# Fitting a helical minibinder to a GntR-type domain

The target, an HTH gntR-type domain-containing protein from the Terrabacteria group: MLDDSKPLFVAVAEQIEDGILDGSYPEDAAVPSTNELAAFLRINPATAGKGLGLLVDAGVLIKRRGIGMFVAPGARAALRERRKLAFEDQFIAPLLREAAALGISPAELANMITKEVAR

The starting minibinder, 64 residues long: SAEEAVEEAERLVEEAERSDDPEEVERLYERGERLVERHRRNPRLSARLTHLLFRIWRRLQELQ

Folding the sequences together gives this model.
């Protein structure tokens, strides 16, 4: 369920972000509580709380005292834009570096992408 | 396919949320777990299925 290639609390935060991006948690929807996440994912409550806390600190979630945590207005759009800005550095730049190392020209690479899209 | 997996998970959720039988909901949860495991190598699909599985898990907690 969680990606174990990174700190556990980061993986918790990313799990919730993915749910926001894919529509599982619409804006103003409640996300799972710290205790629910801890029990469901079988992780330490402190770890679950730290993950959710990252999202509160970033303004992705808002805490409503005595009620829970909710997806902030505009959170999905902001996450999408942040992921788009990071897309070049995280995916495109490494792709181009590997293509160059293998002698794949930009034109060849474009054709490979086009063929893959058509599949 | 990814679409088929999501549709199956959504059916499991619908059945679980309308059931008052904890043993039935537990069986639906186990089916959901197997579905998530089957697609573990597709991170975005696995994440979406996991959010659906959480709804089944929550129903099970309500009945216990």
């Amino acid at each position: 369920m969680l990606d174990d290639s990174k700190p556990l609390f980061v993986a918790v935060a990313e799990q919730i972000e993915d749910g926001i991006l894919d529509g599982s948690y619409p804006e103003d929807a409640a996300v799972p509580s710290t205790n629910e996440l801890a029990a469901f994912l079988r992780i330490n409550p402190a770890t679950a709380g730290k993950g959710l806390g990252l999202l509160v600190d970033a303004g992705v979630l808002i805490k409503r005292r005595g009620i829970g945590m909710f997806v902030a207005p505009g959170a999905r759009a902001a996450l999408r834009e942040r992921r788009k800005l990071a897309f070049e550095d995280q995916f495109i730049a490494p792709l181009l570096r590997e293509a160059a190392a293998l002698g794949i020209s930009p034109a060849e690479l474009a054709n490979m992408i086009t063929k893959e899209v058509a599949r | 396919s990814a679409e088929e997996a999501v549709e199956e998970a959504e059916r499991l959720v619908e059945e679980a949320e309308r059931s008052d039988d904890p043993e039935e909901v537990e069986r639906l949860y186990e089916r959901g777990e197997r579905l998530v495991e089957r697609h573990r190598r597709n991170p975005r699909l696995s994440a979406r299925l996991t959010h659906l599985l959480f709804r089944i898990w929550r129903r099970l907690q309500e009945l216990q």

The site on the target includes helical residues Gln15, Asp18, Asp22, Glu36, Ala39, Phe40 and Arg83, along with Met1, Ser24, Tyr25 and Pro32 in loops. The binder meets it mainly with its third helix. All structures and binding effects here are computed, not measured.

Each round makes one or more replacements in the template, the leading binder at that point, and is judged against it.

## The surface around Phe40

Can Phe54Val and Trp57Ile stand in for two binder aromatics? Phe54 rests against target Pro32, Glu36 and Phe40, and Trp57 against Glu36, Ala39 and Phe40. Predicted affinity is far lower, with no reliable placement for the binder. The smaller side chains probably cannot cover this surface, though their effects are not separated here.

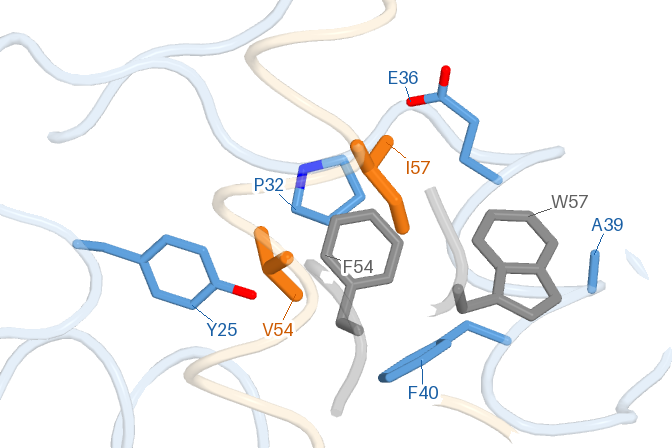
Phe54Val and Trp57Ile near Pro32, Glu36, Ala39 and Phe40, with old side chains gray, new ones orange and target residues blue. Each close-up shows one of several predicted models, with close polar atoms joined by dashes; some don't hold up in repeat predictions, and the text doesn't count them.

What about adding a ring with Leu53Phe? The leucine touches target Met1 and Phe40. The replacement is predicted to impair binding. Phenylalanine reaches the same partners, so the contacts offer no explanation, but its rigid bulk may fit less comfortably.

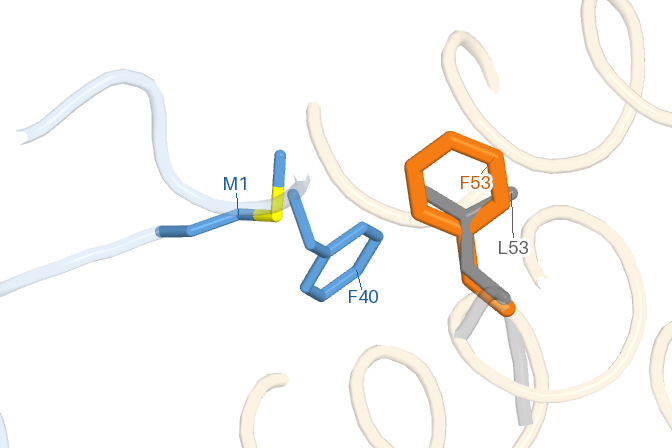
Leu53Phe beside target Met1 and Phe40.

## The edge at Gln15 and Asp18

Does a hydroxyl matter in Ala47Ser? The alanine only grazes target Gln15 and Asp18. Serine is predicted to improve binding, and this design becomes the template. Its contacts are just as faint, leaving the gain unexplained, although a small polar group is a reasonable neighbour for an amide and a carboxylate.

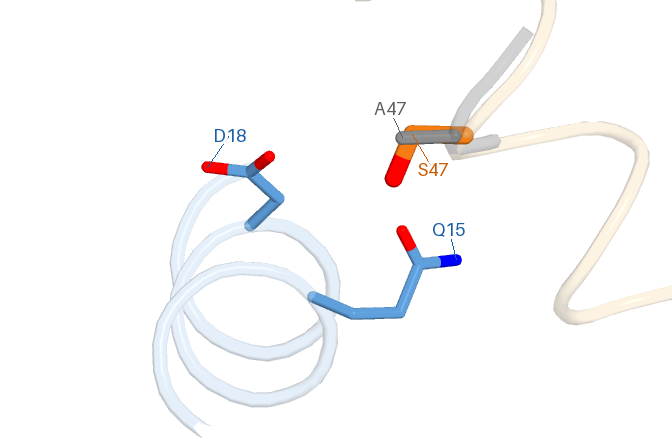
Ala47Ser near target Gln15 and Asp18.

## From Pro32 across to Asp22

How do Leu53Ile and Phe54Ala fare together? Both original residues lean on target Phe40, and Phe54 also meets Pro32 and Glu36. The pair is predicted to diminish binding sharply, and the modelled complex becomes uncertain. Cutting a ring down to a methyl group is the likelier cause, since it would leave nonpolar surface uncovered.

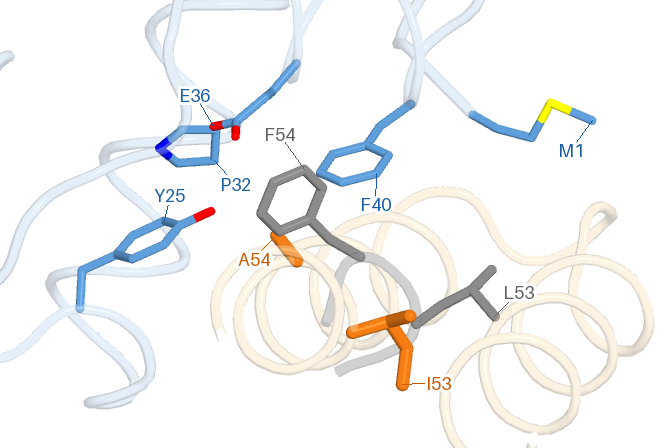
Leu53Ile and Phe54Ala with target Pro32, Glu36 and Phe40.

What happens with Arg48His and His51Asn? Arg48 lies against target Asp22. His51 hydrogen-bonds to Tyr25 and the Gln15 backbone, and touches Gly19 and Ser24. Predicted affinity is higher, so both replacements enter the template.

His48 stays against Asp22. Asn51 keeps those hydrogen bonds and adds one to the Gln15 side chain, while binder Ser47 now hydrogen-bonds to Gln15 and Asp18. Smaller residues may let the helix settle into this polar network, but neither replacement can be credited alone.

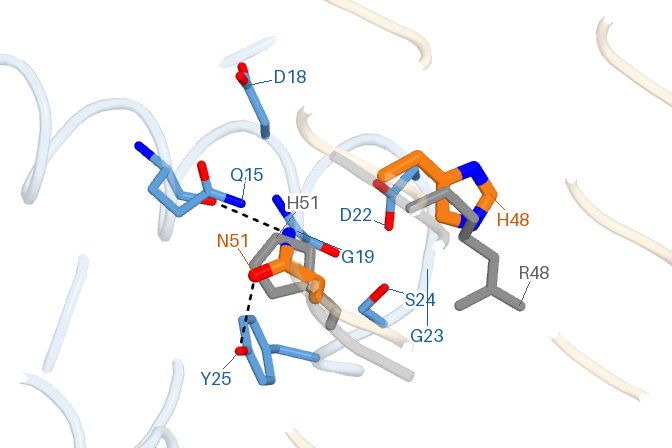
Arg48His and His51Asn near target Gln15, Asp22 and Tyr25.

Would Ser47Lys suit the nearby acid? The serine hydrogen-bonds to target Gln15 and Asp18. Lysine is predicted to impair binding. It forms a salt bridge with Asp18, but the serine's side-chain hydrogen bonds disappear, and binder Thr50 and Leu53 lose touch with target Met1. The long side chain may shift the helix, costing more than the charge pair earns.

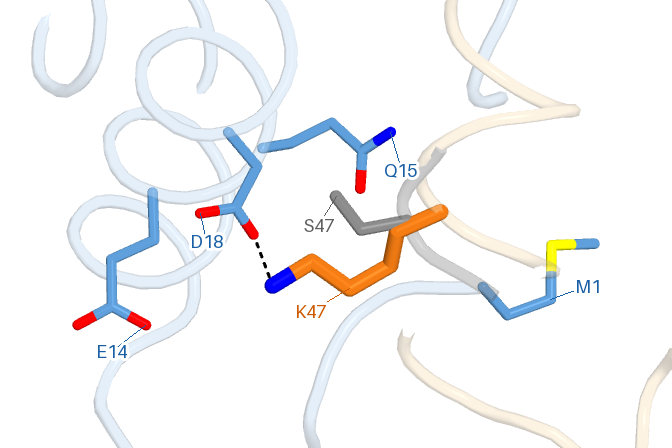
Ser47Lys beside target Gln15 and Asp18.

## The binder's first two helices

Do Glu14Arg, Arg18Ala and Glu26Gln register? None of these binder positions has a lasting contact with the target. Predicted affinity is essentially unchanged, and the template stays. The new residues also make no consistent contact, which probably explains why their altered charges matter so little.

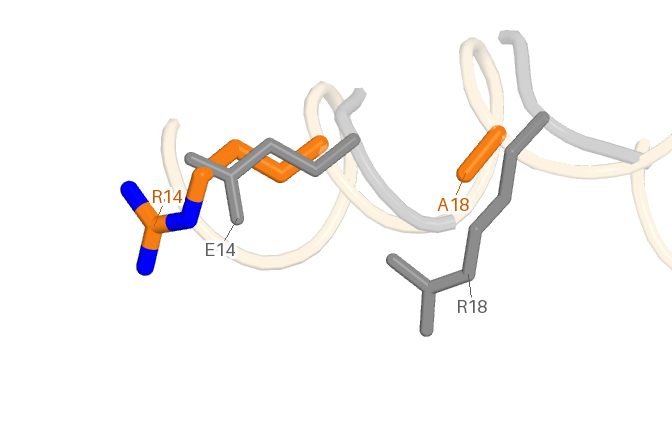
Glu14Arg and Arg18Ala, with no target residue near enough to draw.

## Between Met1 and Tyr25

What do Ser46Lys, Thr50Ile and Arg55Phe bring? Thr50 touches target Met1, Gln15 and Phe40, while Ser46 and Arg55 have no regular partner. Together they are predicted to boost binding, and all three are carried forward.

Lys46 hydrogen-bonds to the Met1 backbone, Phe55 rests against Tyr25, and Ile50 keeps the threonine's neighbours, although binder Leu53 loses contact with Met1. A greasier residue between methionine and phenylalanine makes chemical sense, as does pairing two aromatics, but each one's share is unknown.

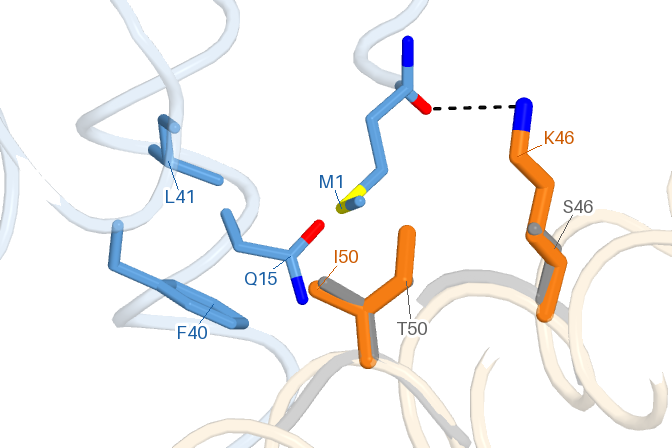
Thr50Ile and Ser46Lys near target Met1, Gln15 and Phe40.

Is there room for another ring, through Asn51Phe? The asparagine hydrogen-bonds to target Gln15 and Tyr25. Predicted affinity falls steeply, and no dependable binding arrangement emerges. Phenylalanine cannot make those side-chain bonds and probably crowds the polar groups that shared them.

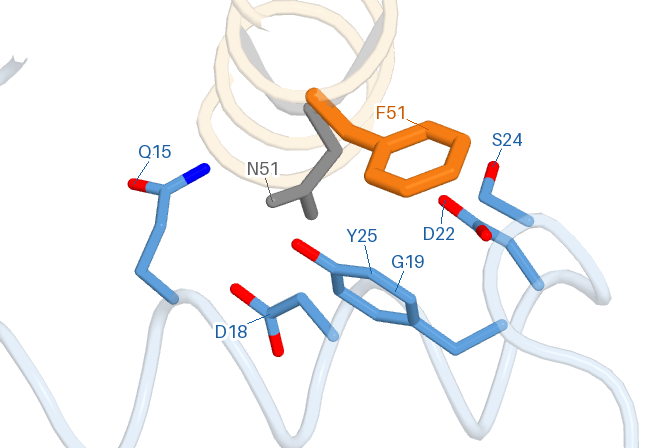
Asn51Phe among target Gln15, Gly19 and Tyr25.

## Around Glu36 and Phe40

Can the interface absorb Lys46Leu, Phe54Leu and Arg58Ser? Lys46 bonds to the target's Met1 backbone, Phe54 covers Pro32, Glu36 and Phe40, and Arg58 forms a salt bridge with Glu36. The combination is predicted to impair binding severely, leaving the binder's position in doubt. Two polar side chains and a ring are lost at once, and any of them could contribute.

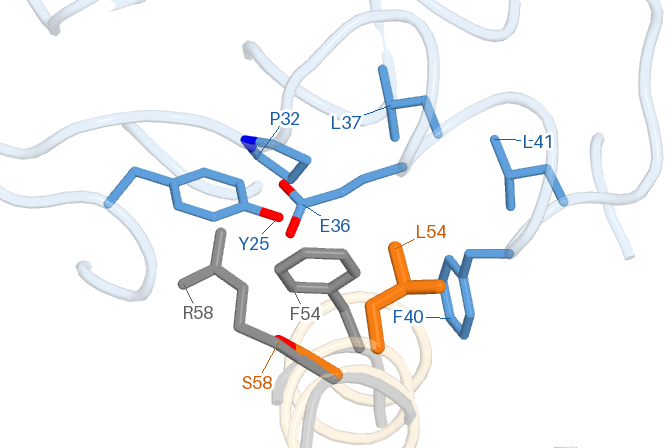
Phe54Leu and Arg58Ser laid onto the template's pose, near target Pro32, Glu36 and Phe40.

Is Arg58Lys an even trade? The arginine pairs with target Glu36. Predicted binding holds steady, and the template keeps arginine. Lysine forms the same salt bridge, suggesting that either long, positive side chain serves.

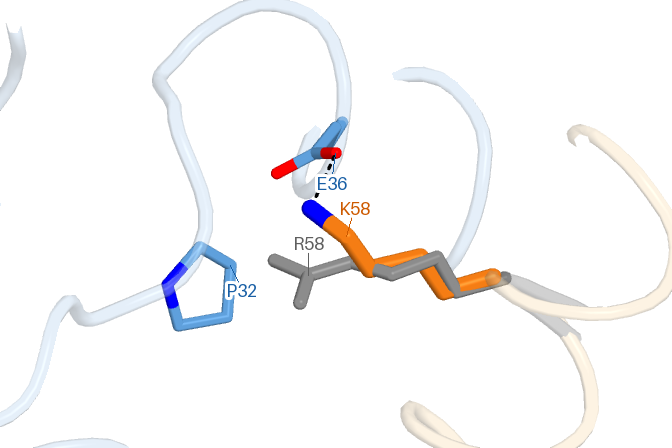
Arg58Lys near target Pro32 and Glu36.

What does Leu53Ile do by itself? The leucine sits against target Phe40. Predicted affinity hardly moves, so leucine remains. Isoleucine preserves the contact with a similar nonpolar volume. This points to Phe54Ala as the costly half of the earlier pair, though the template has changed since.

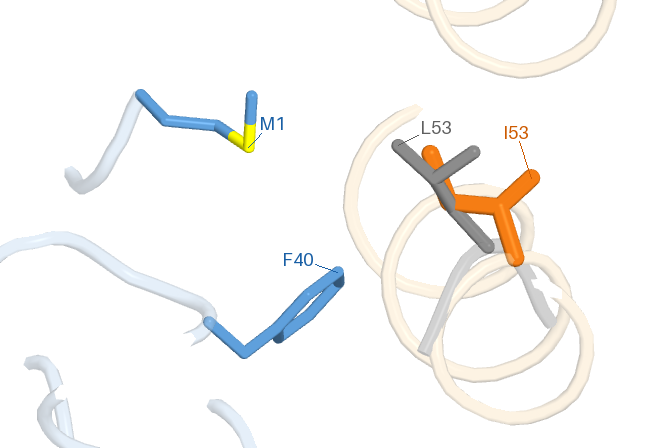
Leu53Ile beside target Met1 and Phe40.

How does this patch respond to Tyr29His, Ile50Glu and Leu53Gln? All three binder residues touch target Phe40, and Ile50 also meets Met1 and Gln15. Predicted affinity is much lower, and the model finds no convincing way to seat the binder. Surrounding a hydrophobic ring with more polar groups, one of them charged, probably strips them of water for little return.

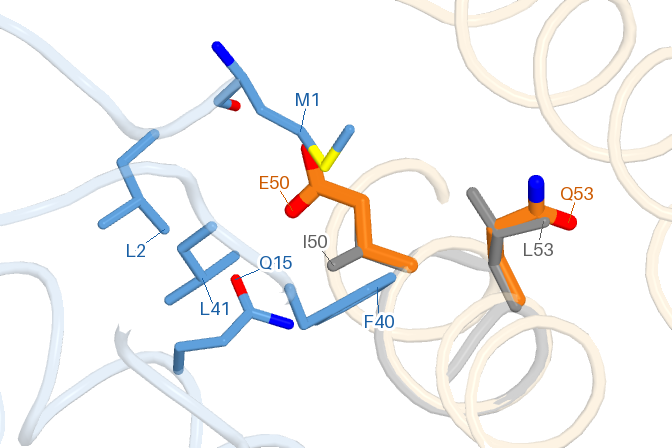
Ile50Glu and Leu53Gln laid onto the template's pose, near target Met1, Gln15 and Phe40.

## The rim at Asp22 and Arg83

What follows from Arg44Asn, His48Asp and Leu52Asn? Arg44 sits near the target's similarly positive Arg83, His48 touches Asp22, and Leu52 brushes Ser24. The set is predicted to diminish binding. Neither asparagine finds a stable partner, and Asp48 puts a negative charge beside Asp22. That new repulsion may outweigh any relief near Arg83.

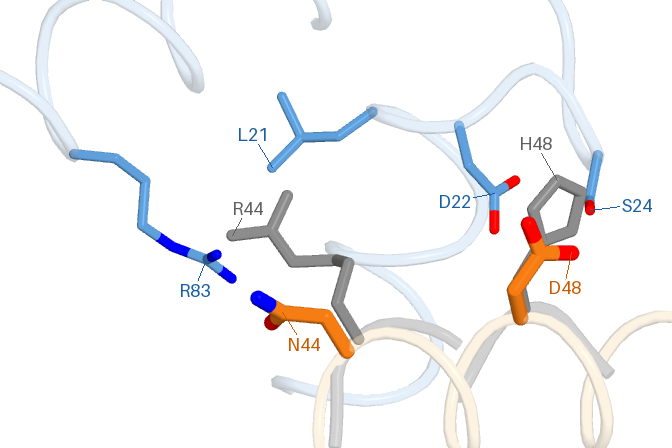
Arg44Asn and His48Asp near target Asp22 and Arg83.

## Along the binder's third helix

What is the effect of Phe54Val alone? The ring spans target Pro32, Glu36 and Phe40. This single replacement is predicted to impair binding heavily. Valine reaches only Phe40, which suggests that being hydrophobic is not enough here: the side chain must also extend across the patch.

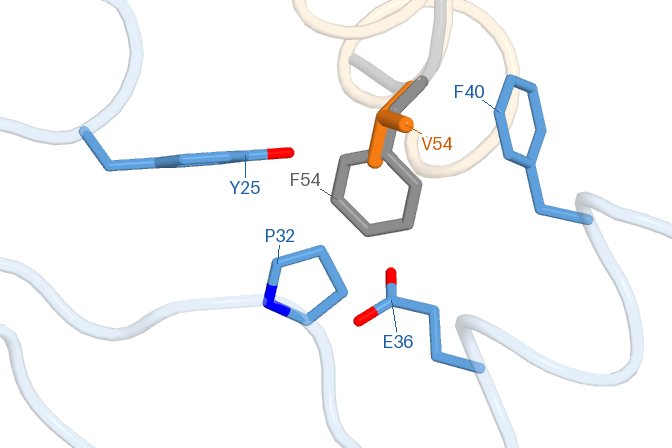
Phe54Val with target Pro32, Glu36 and Phe40.

Where do His48Phe, Ile50Leu and Leu52Pro lead? His48 touches target Asp22, Ile50 meets Met1, Gln15 and Phe40, and Leu52 skims Ser24. Predicted affinity drops a long way. Phe48 remains beside Asp22, but Leu50 misses Phe40, and binder Ser47 and Asn51 each lose a hydrogen bond to Gln15. Proline lacks the backbone NH a helix relies on, so distortion is a plausible cause, though it is not isolated.

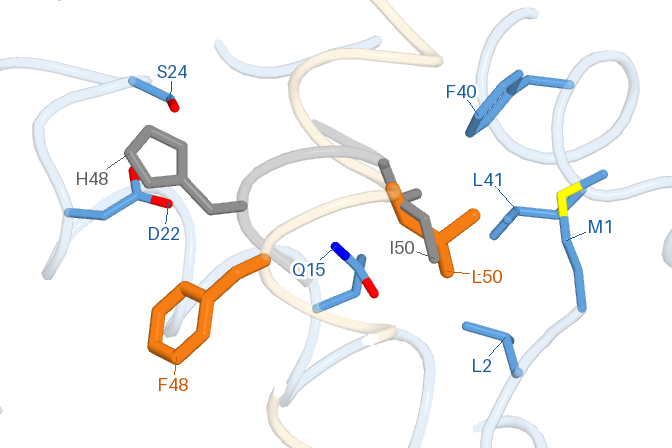
His48Phe and Ile50Leu near target Met1, Gln15, Asp22 and Phe40.

How is an added hydroxyl received in Phe54Tyr? The phenylalanine lies over target Pro32, Glu36 and Phe40. Predicted binding is about the same, and the template is unchanged. Tyrosine keeps that coverage and hydrogen-bonds to Glu36, while binder Arg58 loses its salt bridge to the same residue. One polar interaction seems to substitute for the other.

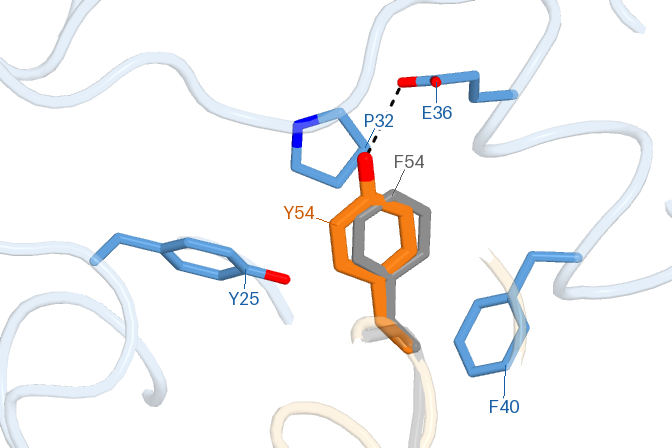
Phe54Tyr near target Pro32, Glu36 and Phe40.

What comes of combining Phe54Val, Trp57Tyr and Arg58Asn? All three original residues engage target Glu36, and both rings also touch Phe40. The trio is predicted to diminish binding greatly. Val54 and Tyr57 still meet Phe40 but lose Glu36, which Asn58 scarcely reaches. Valine alone already causes a large predicted loss, so little can be said about the other two.

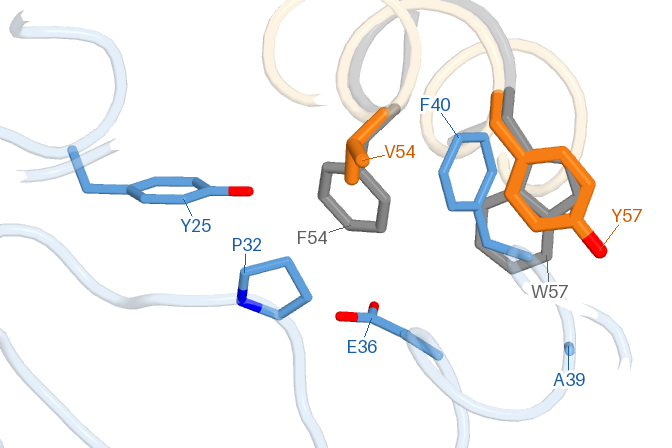
Phe54Val and Trp57Tyr near target Pro32, Glu36, Ala39 and Phe40.

## What this target wants

The best design overall carries Ser46Lys, Ala47Ser, Arg48His, Thr50Ile, His51Asn and Arg55Phe. Its modelled interface is confident, and its predicted affinity is far higher than the starting binder's.

Its sequence: SAEEAVEEAERLVEEAERSDDPEEVERLYERGERLVERHRRNPRLKSHLINLLFFIWRRLQELQ

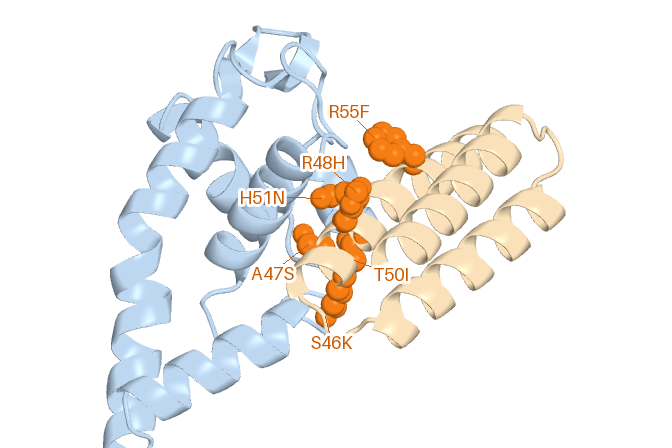
The final complex, with the target pale blue, the binder pale orange and side chains that differ from the start as orange spheres.

The predictions favor a largely hydrophobic cover for target Phe40, built from binder Tyr29, Ile50, Leu53, Phe54 and Trp57. The clearest requirement is an aromatic ring at 54, either phenylalanine or tyrosine. Position 53 suits leucine or isoleucine, while Trp57 is never tested alone.

At target Gln15, Asp18 and Tyr25, they favor compact hydrogen-bonding residues: serine at binder position 47 and asparagine at 51. Arginine or lysine at 58 complements target Glu36. The binder's Lys46, His48 and Phe55 extend the interface, though each arrives as part of a group.

The predictions argue against shrinking binder position 54, or placing phenylalanine at 51 or 53 or lysine at 47. With less certainty, since these come in combinations, they also discourage polar replacements around target Phe40, an acid facing Asp22, and proline within the binding helix.